Target, a ricin B lectin domain-containing protein from Paxillus (possibly a single domain of it): MSGPQPGVYTIVSNEHNIPIGAADYDPDVEERLVISLDPEGAQDWVVEDEGPGKYRLTVPSANFTYENENQNVVVRDQRRGLIWKVVKYGDEEYTIERDSDIRPNAGWTLTSSTPNSPVKLQIIGDFPTRNQLWRFIPYPGVSK

Starting binder, a 63-residue minibinder: RRDRRRLARRARRYARYLAWLARQWRRNGDDFGPSEKEFYRELFRFFSRRFLRALRRFRRARR

Computed backbone of the complex, before any changes:
């Protein structure tokens, strides 16, 4: 139905109950993986509306999100990033999917609870698994 | 005390966020529509308030 209101959020894996964000900056690397973080190191996500059910997702200190050639979710300092579909599956539970009409589609997936585990795009079957569902936890003051 | 270090890190984080916003405005601002411009202005206000709060708390924190 409707996605999250534009604003600032923490994004948390539903299955692992851990936040995600960009790996530490390395000036020798063009892209940084989006990874699982320690709870104390949670990062802010800017969620920007790009039309019905479509969003840009950004870590402001790191940049716009993309999918790389290995199906990892990454951040890069170039152009305004990809548009993602954010689809509601329950109270405060969403998939984050490619903006694609091709079926089956793929979504952001965290398969490990180990810190610094990469978020990858994996096929979503008839229903997303819990490791493909995300909670968007809003910060007060940006969204009404 | 460790509170001072935590507050310093928080202030630096928000400073980086503000710098990032300024760069996006510079690079992409000509492509922003009115509602997107207003969203970025609200982000700037939000991160500025948090930066200033963290900085004030850092200055008050015990060494």

All structures and binding outcomes here were computed predictions, and none came from an assay.

The site spanned strands and loops of the target. The binder's first helix lay along target Asp44, Thr58, Pro60, Ser61, Asn63 and Phe64, reaching Asp77 and Arg80 at its far end. The second helix covered a largely nonpolar stretch formed by target Pro6, Gly7, Val8, Val46, Tyr139, Gly141 and Val142, bordered by the acidic Glu48 and Glu50. Each round made substitutions in the reference, meaning the best design so far, initially the starting binder.

## Round 1: Phe39→Lys

Binder Phe39, in the second helix, packed against target Pro6, Gly7, Val46 and Glu48. The sequence containing Phe39→Lys was predicted to bind far more loosely and was dropped. It had no reliable placement on the target. Lysine probably could not replace a flat ring on this mostly nonpolar surface, even with Glu48 nearby.

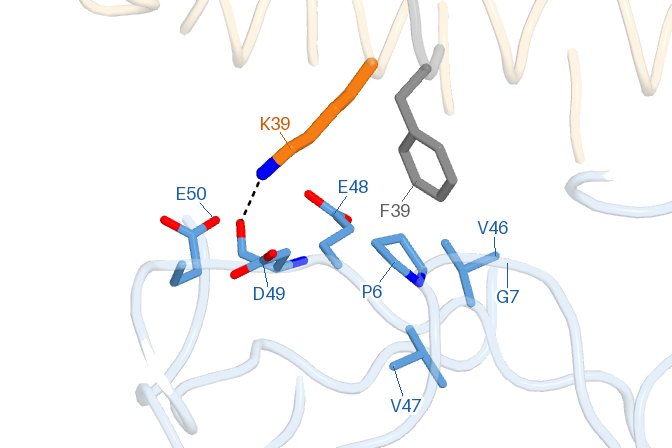
Binder Phe39→Lys near target Pro6, Gly7, Val46 and Glu48, with the old side chain gray, the new one orange and target residues blue. Throughout, dashed lines are the polar contacts of just the one model drawn; the discussion ignores those that don't recur across predictions.

## Round 2: Glu42→Gln

Binder Glu42, also in the second helix, only grazed target Val142. Glu42→Gln left predicted binding about the same, and the reference stood. Glutamine found no lasting partner, and binder Glu36 stopped packing against target Glu48. Charge at this peripheral position seemed to matter little.

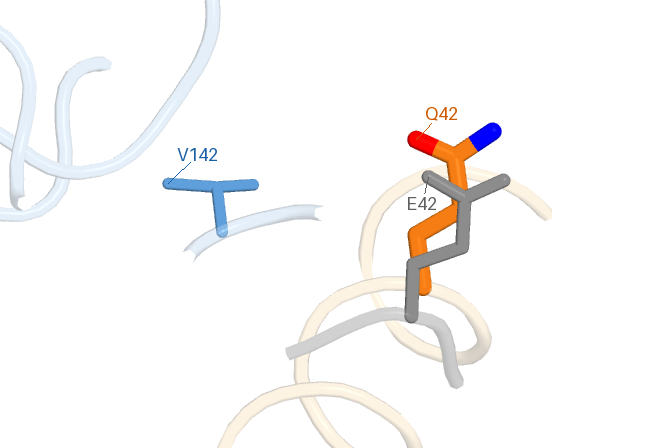
Binder Glu42→Gln with target Val142.

## Round 3: Tyr40→Lys

Binder Tyr40 hydrogen-bonded to target Glu48 from the second helix. The Tyr40→Lys variant was expected to bind far less tightly than the reference and was discarded. Its position on the target was uncertain. Although lysine can pair with glutamate, it apparently could not stand in for a rigid ring holding a hydroxyl in place.

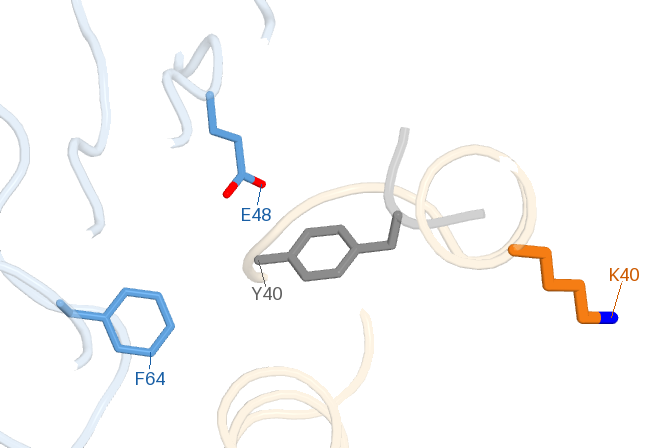
Binder Tyr40→Lys, overlaid on the earlier design's pose, with target Glu48 and Phe64.

## Round 4: Asp31→Glu

Binder Asp31, at the end of the first helix, had no consistent contact with the target. Asp31→Glu was a probable wash for binding and was not kept. The longer side chain did form a salt bridge with target Arg79, but exposed ion pairs often gain little over contact with water, which may explain the result.

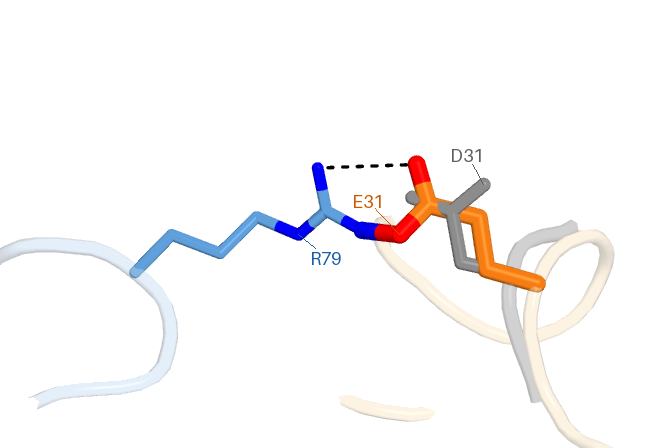
Binder Asp31→Glu with target Arg79.

## Round 5: Asn28→Lys and Phe46→His

Binder Asn28, in the first helix, rested against target Arg80, while Phe46, in the second, packed on target Val8, Tyr139, Gly141 and Val142. The bottom line on Asn28→Lys with Phe46→His was poorer predicted binding, so neither was kept. No dependable complex emerged. Lysine may have repelled Arg80, or the smaller, more polar histidine may have suited the nonpolar patch badly; the two effects could not be separated.

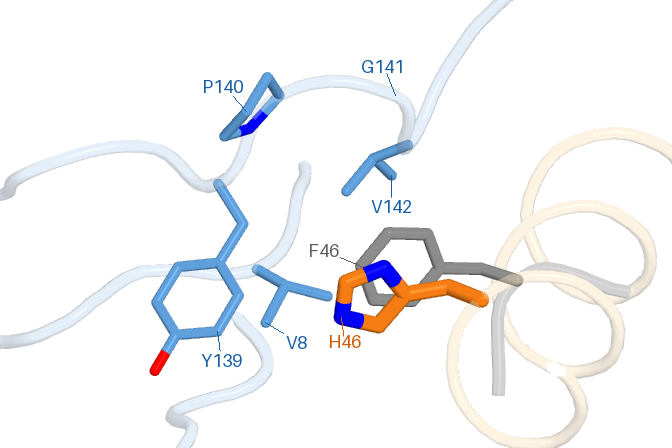
Binder Phe46→His with target Val8, Tyr139, Gly141 and Val142.

## Round 6: Tyr17→Lys

Binder Tyr17, midway along the first helix, hydrogen-bonded to target Asp44 and packed against Asp44, Pro60 and Ser61. The sequence containing Tyr17→Lys was modelled as binding more loosely and was set aside. It could not be placed with confidence. A long, charged side chain may have been unwelcome against Pro60, despite the neighbouring acid.

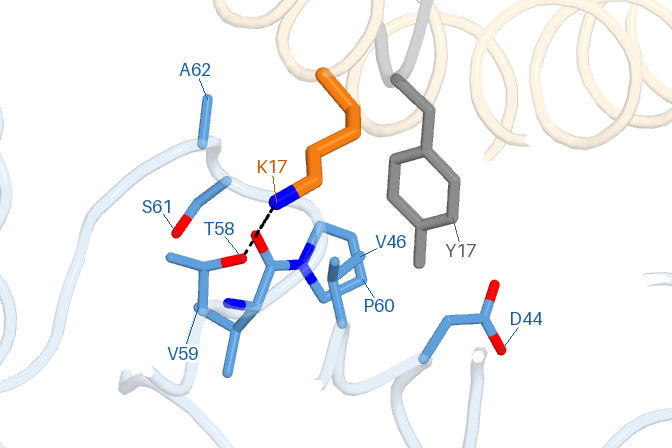
Binder Tyr17→Lys with target Asp44, Pro60 and Ser61.

## Round 7: Phe32→Glu and Arg49→Thr

Binder Phe32, in the loop between the helices, packed on target Arg80, and Arg49, in the second helix, brushed target Gly141. Together, Phe32→Glu and Arg49→Thr made the binder bind no differently in the prediction, and the reference stayed.

Glu32 did not engage the target, and Thr49 only skimmed target Ser143. Binder Trp20 lost its packing on target Phe64, and binder Glu36 drew away from target Glu48, giving up both packing and a like-charge encounter. Neither original residue looked essential, though gains and losses could have cancelled.

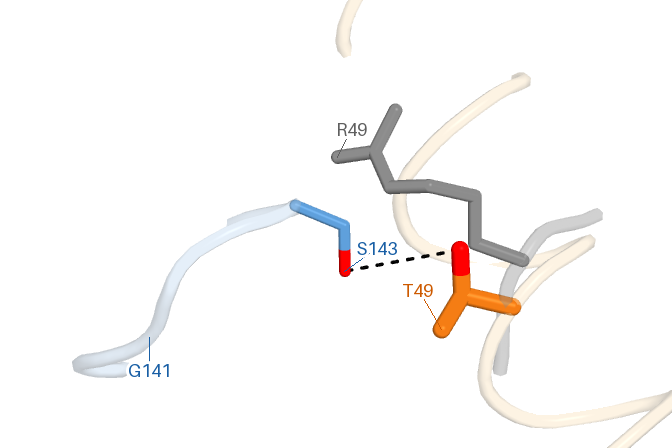
Binder Arg49→Thr with target Gly141 and Ser143.

## Round 8: Arg23→Asn

Binder Arg23, in the first helix, formed a salt bridge with target Asp77. The Arg23→Asn variant was expected to bind about as well as the reference, which was retained. Asparagine made no stable contact. Elsewhere, binder Arg50 gained packing on target Tyr139, and binder Glu36 lost its packing on target Glu48. The bridge may have been dispensable because binder Arg27 also paired with Asp77.

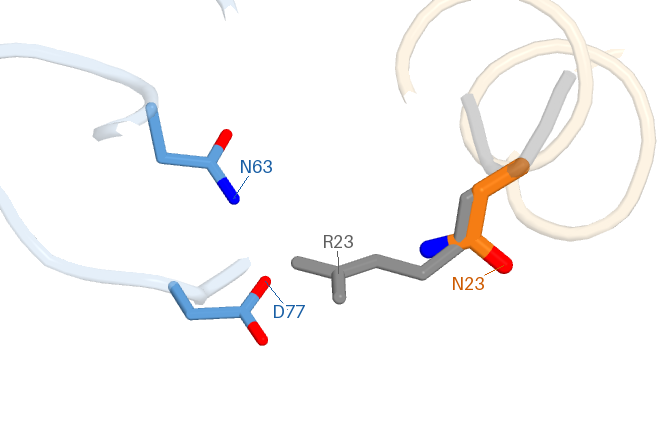
Binder Arg23→Asn with target Asn63 and Asp77.

## Round 9: Arg23→Tyr

The same binder arginine, paired with target Asp77, was next replaced by tyrosine. Arg23→Tyr was a likely wash in predicted binding and was not adopted. Tyr23 hydrogen-bonded to Asp77. A salt bridge, a hydrogen bond and no contact had now fared alike, suggesting that this position contributed little.

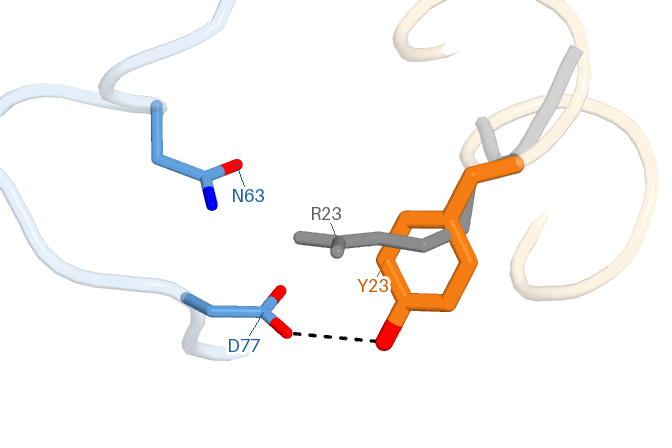
Binder Arg23→Tyr with target Asn63 and Asp77.

## Round 10: Trp20→Ser and Phe39→Thr

Binder Trp20, in the first helix, packed on target Thr58, Pro60 and Phe64 and hydrogen-bonded to Asn63. Binder Phe39 covered target Pro6, Gly7, Val46 and Glu48. The verdict on Trp20→Ser with Phe39→Thr was much poorer predicted binding, and both were rejected.

The model gave no trustworthy binding mode. Trading a large ring for a small polar group in each helix probably removed too much buried surface. Round 1 had shown that position 39 was sensitive, but Trp20 was never changed alone, so its share remained unknown.

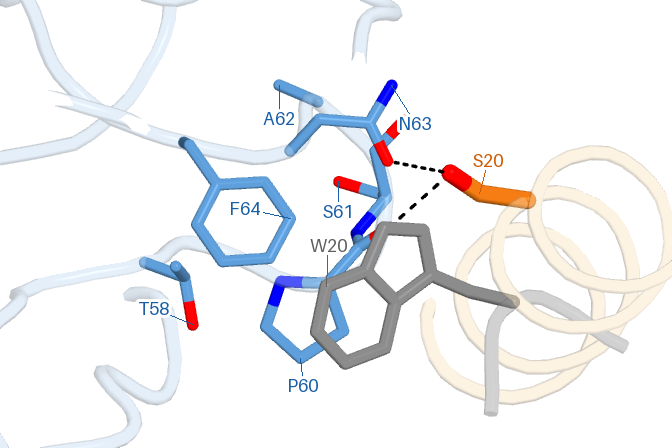
Binder Trp20→Ser with target Thr58, Pro60, Asn63 and Phe64.

## Round 11: Tyr17→Ala

Binder Tyr17 still lay against target Asp44, Pro60 and Ser61, with its hydrogen bond to Asp44. The sequence containing Tyr17→Ala was predicted to bind more tightly and became the reference.

Ala17 packed on Pro60 alone. Binder Arg13 and Arg16 now both packed on target Ser61, and Arg16 hydrogen-bonded to its backbone. Binder Glu36 lost its packing on target Glu48, its salt bridge with Arg80 and its unfavourable proximity to Glu50. A small, helix-favouring side chain probably let the helix settle against the Pro60 loop. That reading also fitted round 6, since lysine was long as well as charged.

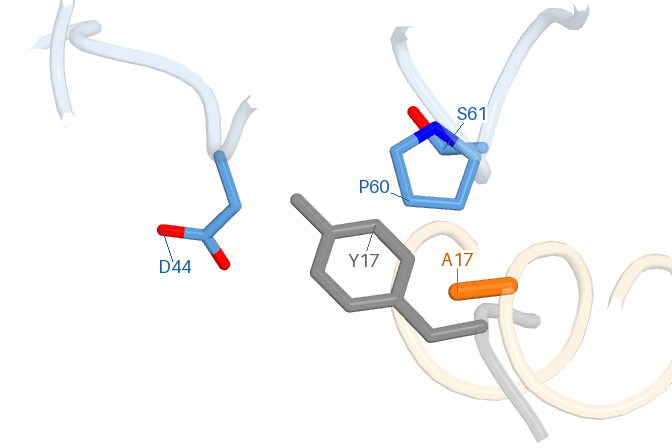
Binder Tyr17→Ala with target Asp44, Pro60 and Ser61.

## Round 12: Arg10→Lys

Binder Arg10, early in the first helix, had no persistent partner on the target. Arg10→Lys made no real difference to computed binding and was not carried forward. Lysine likewise stayed clear of the target, so exchanging one positive side chain for another presumably changed little in this pose.

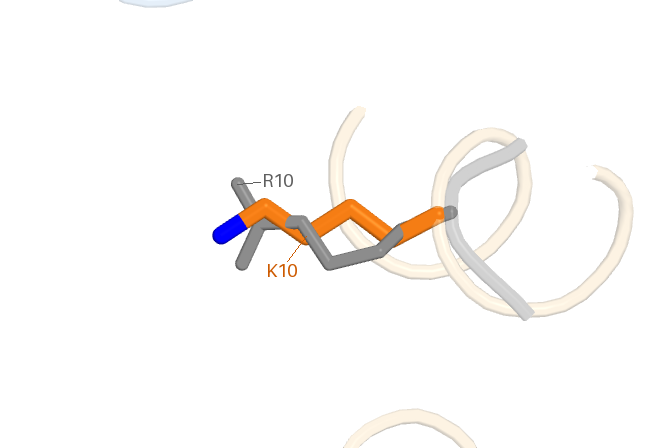
Binder Arg10→Lys, with no target residue near enough to be drawn.

## Round 13: Arg13→Gln

Binder Arg13, a helical turn before Ala17, packed on target Ser61. The Arg13→Gln variant was expected to bind more tightly than the reference and replaced it.

Gln13 kept the Ser61 contact. Binder Arg10 gained a hydrogen bond to the backbone of target Ala42, and binder Glu36 recovered its salt bridge with target Arg80. A shorter, neutral residue may have eased crowding and repulsion among the helix's arginines, allowing Arg10 to reach the target.

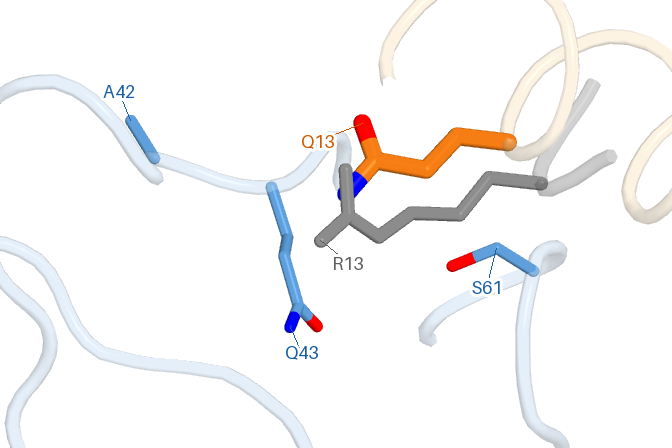
Binder Arg13→Gln with target Ala42, Gln43 and Ser61.

## Round 14: Arg6→Tyr and Asn28→Tyr

At opposite ends of the first helix, binder Arg6 lightly touched target Glu40, and Asn28 by now only grazed target Arg80. Arg6→Tyr with Asn28→Tyr was a probable improvement in binding, and both entered the reference.

Tyr6 remained marginal at Glu40, whereas Tyr28 packed on Arg80. Binder Arg9 gained a hydrogen bond to the Glu40 backbone, and binder Tyr40 gained one to Arg80. Aromatic rings pair well with arginine's flat, charged group, which offered a plausible explanation, but neither substitution was tested alone and the gain belonged to the pair.

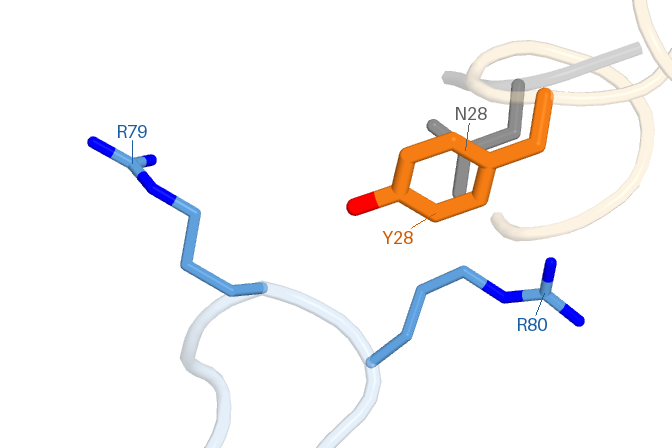
Binder Asn28→Tyr with target Arg79 and Arg80.

## Round 15: Ser35→Lys

Binder Ser35, near the start of the second helix, made no sustained target contact. The bottom line on Ser35→Lys was essentially unaffected predicted binding, so serine stayed. Lysine found no partner either, as would suit a position facing solvent. Binder Arg9 lost its hydrogen bond to the target Glu40 backbone at no evident cost.

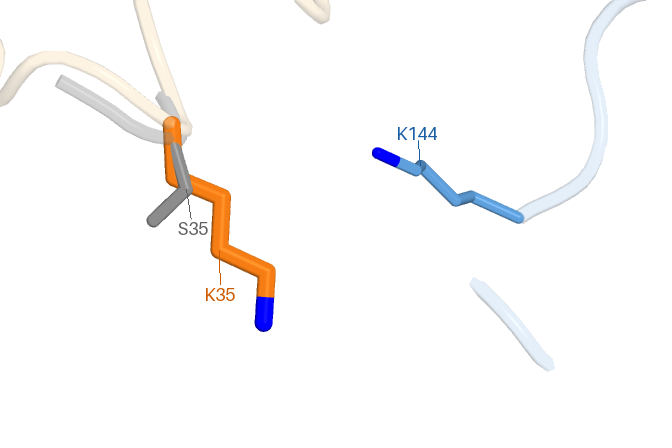
Binder Ser35→Lys with target Lys144.

## Round 16: Arg50→Lys

Binder Arg50, in the second helix, packed on target Tyr139. The sequence containing Arg50→Lys was predicted to bind more loosely and was dropped. Lysine made only glancing contact with Tyr139, and binder Arg9 again lost its bond to target Glu40. Since that loss had been tolerated in round 15, the likelier cause was the removal of arginine's planar guanidinium group from beside the ring. Positive charge alone seemed insufficient.

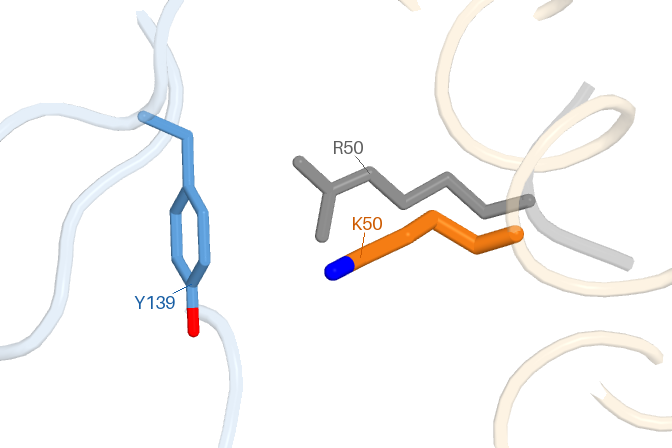
Binder Arg50→Lys with target Tyr139.

## Round 17: Glu42→Gln and Leu43→Val

In the second helix, binder Glu42 skimmed target Val142, and Leu43 packed on target Val46. Glu42→Gln with Leu43→Val made the binder bind worse in the prediction, and the reference was kept.

Gln42 brushed target Val142 and Ser143, Val43 scarcely reached target Val8 and Val46, and binder Phe47 lost its packing on Val8. Glu42→Gln alone had been neutral in round 2, albeit in an earlier design, so suspicion fell on Leu43→Val. Valine is shorter and less comfortable in a helix, and probably loosened the nonpolar cluster.

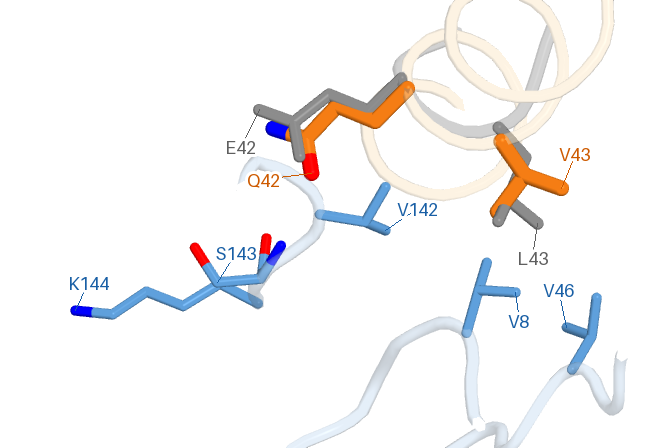
Binder Leu43→Val and Glu42→Gln with target Val8, Val46, Val142 and Ser143.

## The final design

The best design was the reference from round 14, carrying Arg6→Tyr, Arg13→Gln, Tyr17→Ala and Asn28→Tyr. It was predicted to bind far better than the starting binder, with a confidently modelled interface.

Final binder: RRDRRYLARRARQYARALAWLARQWRRYGDDFGPSEKEFYRELFRFFSRRFLRALRRFRRARR

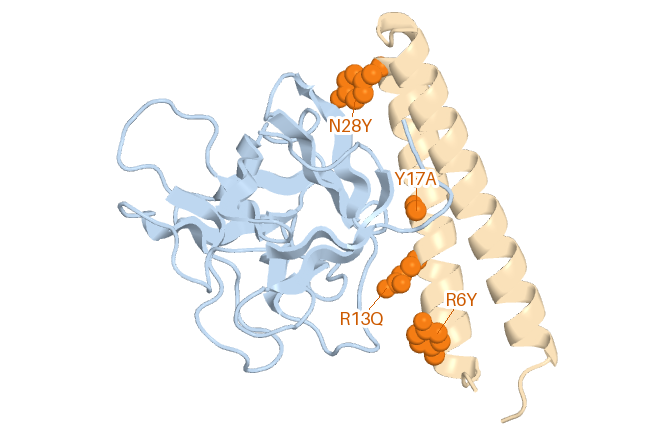
The final complex, with the target pale blue, the binder pale orange and side chains that differ from the start as orange spheres.

## What the predictions favoured

On the second helix, the predictions favoured large nonpolar side chains: binder Phe39 over target Pro6, Gly7 and Val46, Leu43 on Val46, and Phe46 and Phe47 around Val8. Binder Tyr40 hydrogen-bonded to target Glu48 and Arg80, and Arg50 lay against target Tyr139. Single substitutions supported Phe39, Tyr40 and Arg50 directly. The case for Leu43 and Phe46 came from paired changes, and that for Phe47 from contacts alone.

On the first helix, they favoured a small residue at 17 against target Pro60 and neutral glutamine at 13 beside Ser61. The best design also kept Trp20 across target Thr58, Pro60, Asn63 and Phe64, and set Tyr28 against Arg80, though neither was assessed alone. Binder Arg9, Arg10 and Arg16 bonded to target backbone, while Arg10 and Arg27 paired with target Asp44 and Asp77.

The changes to avoid were lysine at binder positions 17, 39, 40 or 50, even beside a target acid, and probably any shrinking of the nonpolar cluster. The substitutions tried at 10, 23, 31, 32, 35 and 49, and at 42 alone, barely moved predicted binding. Overall, close fit and well-placed rings appeared to count for more than additional charge pairs.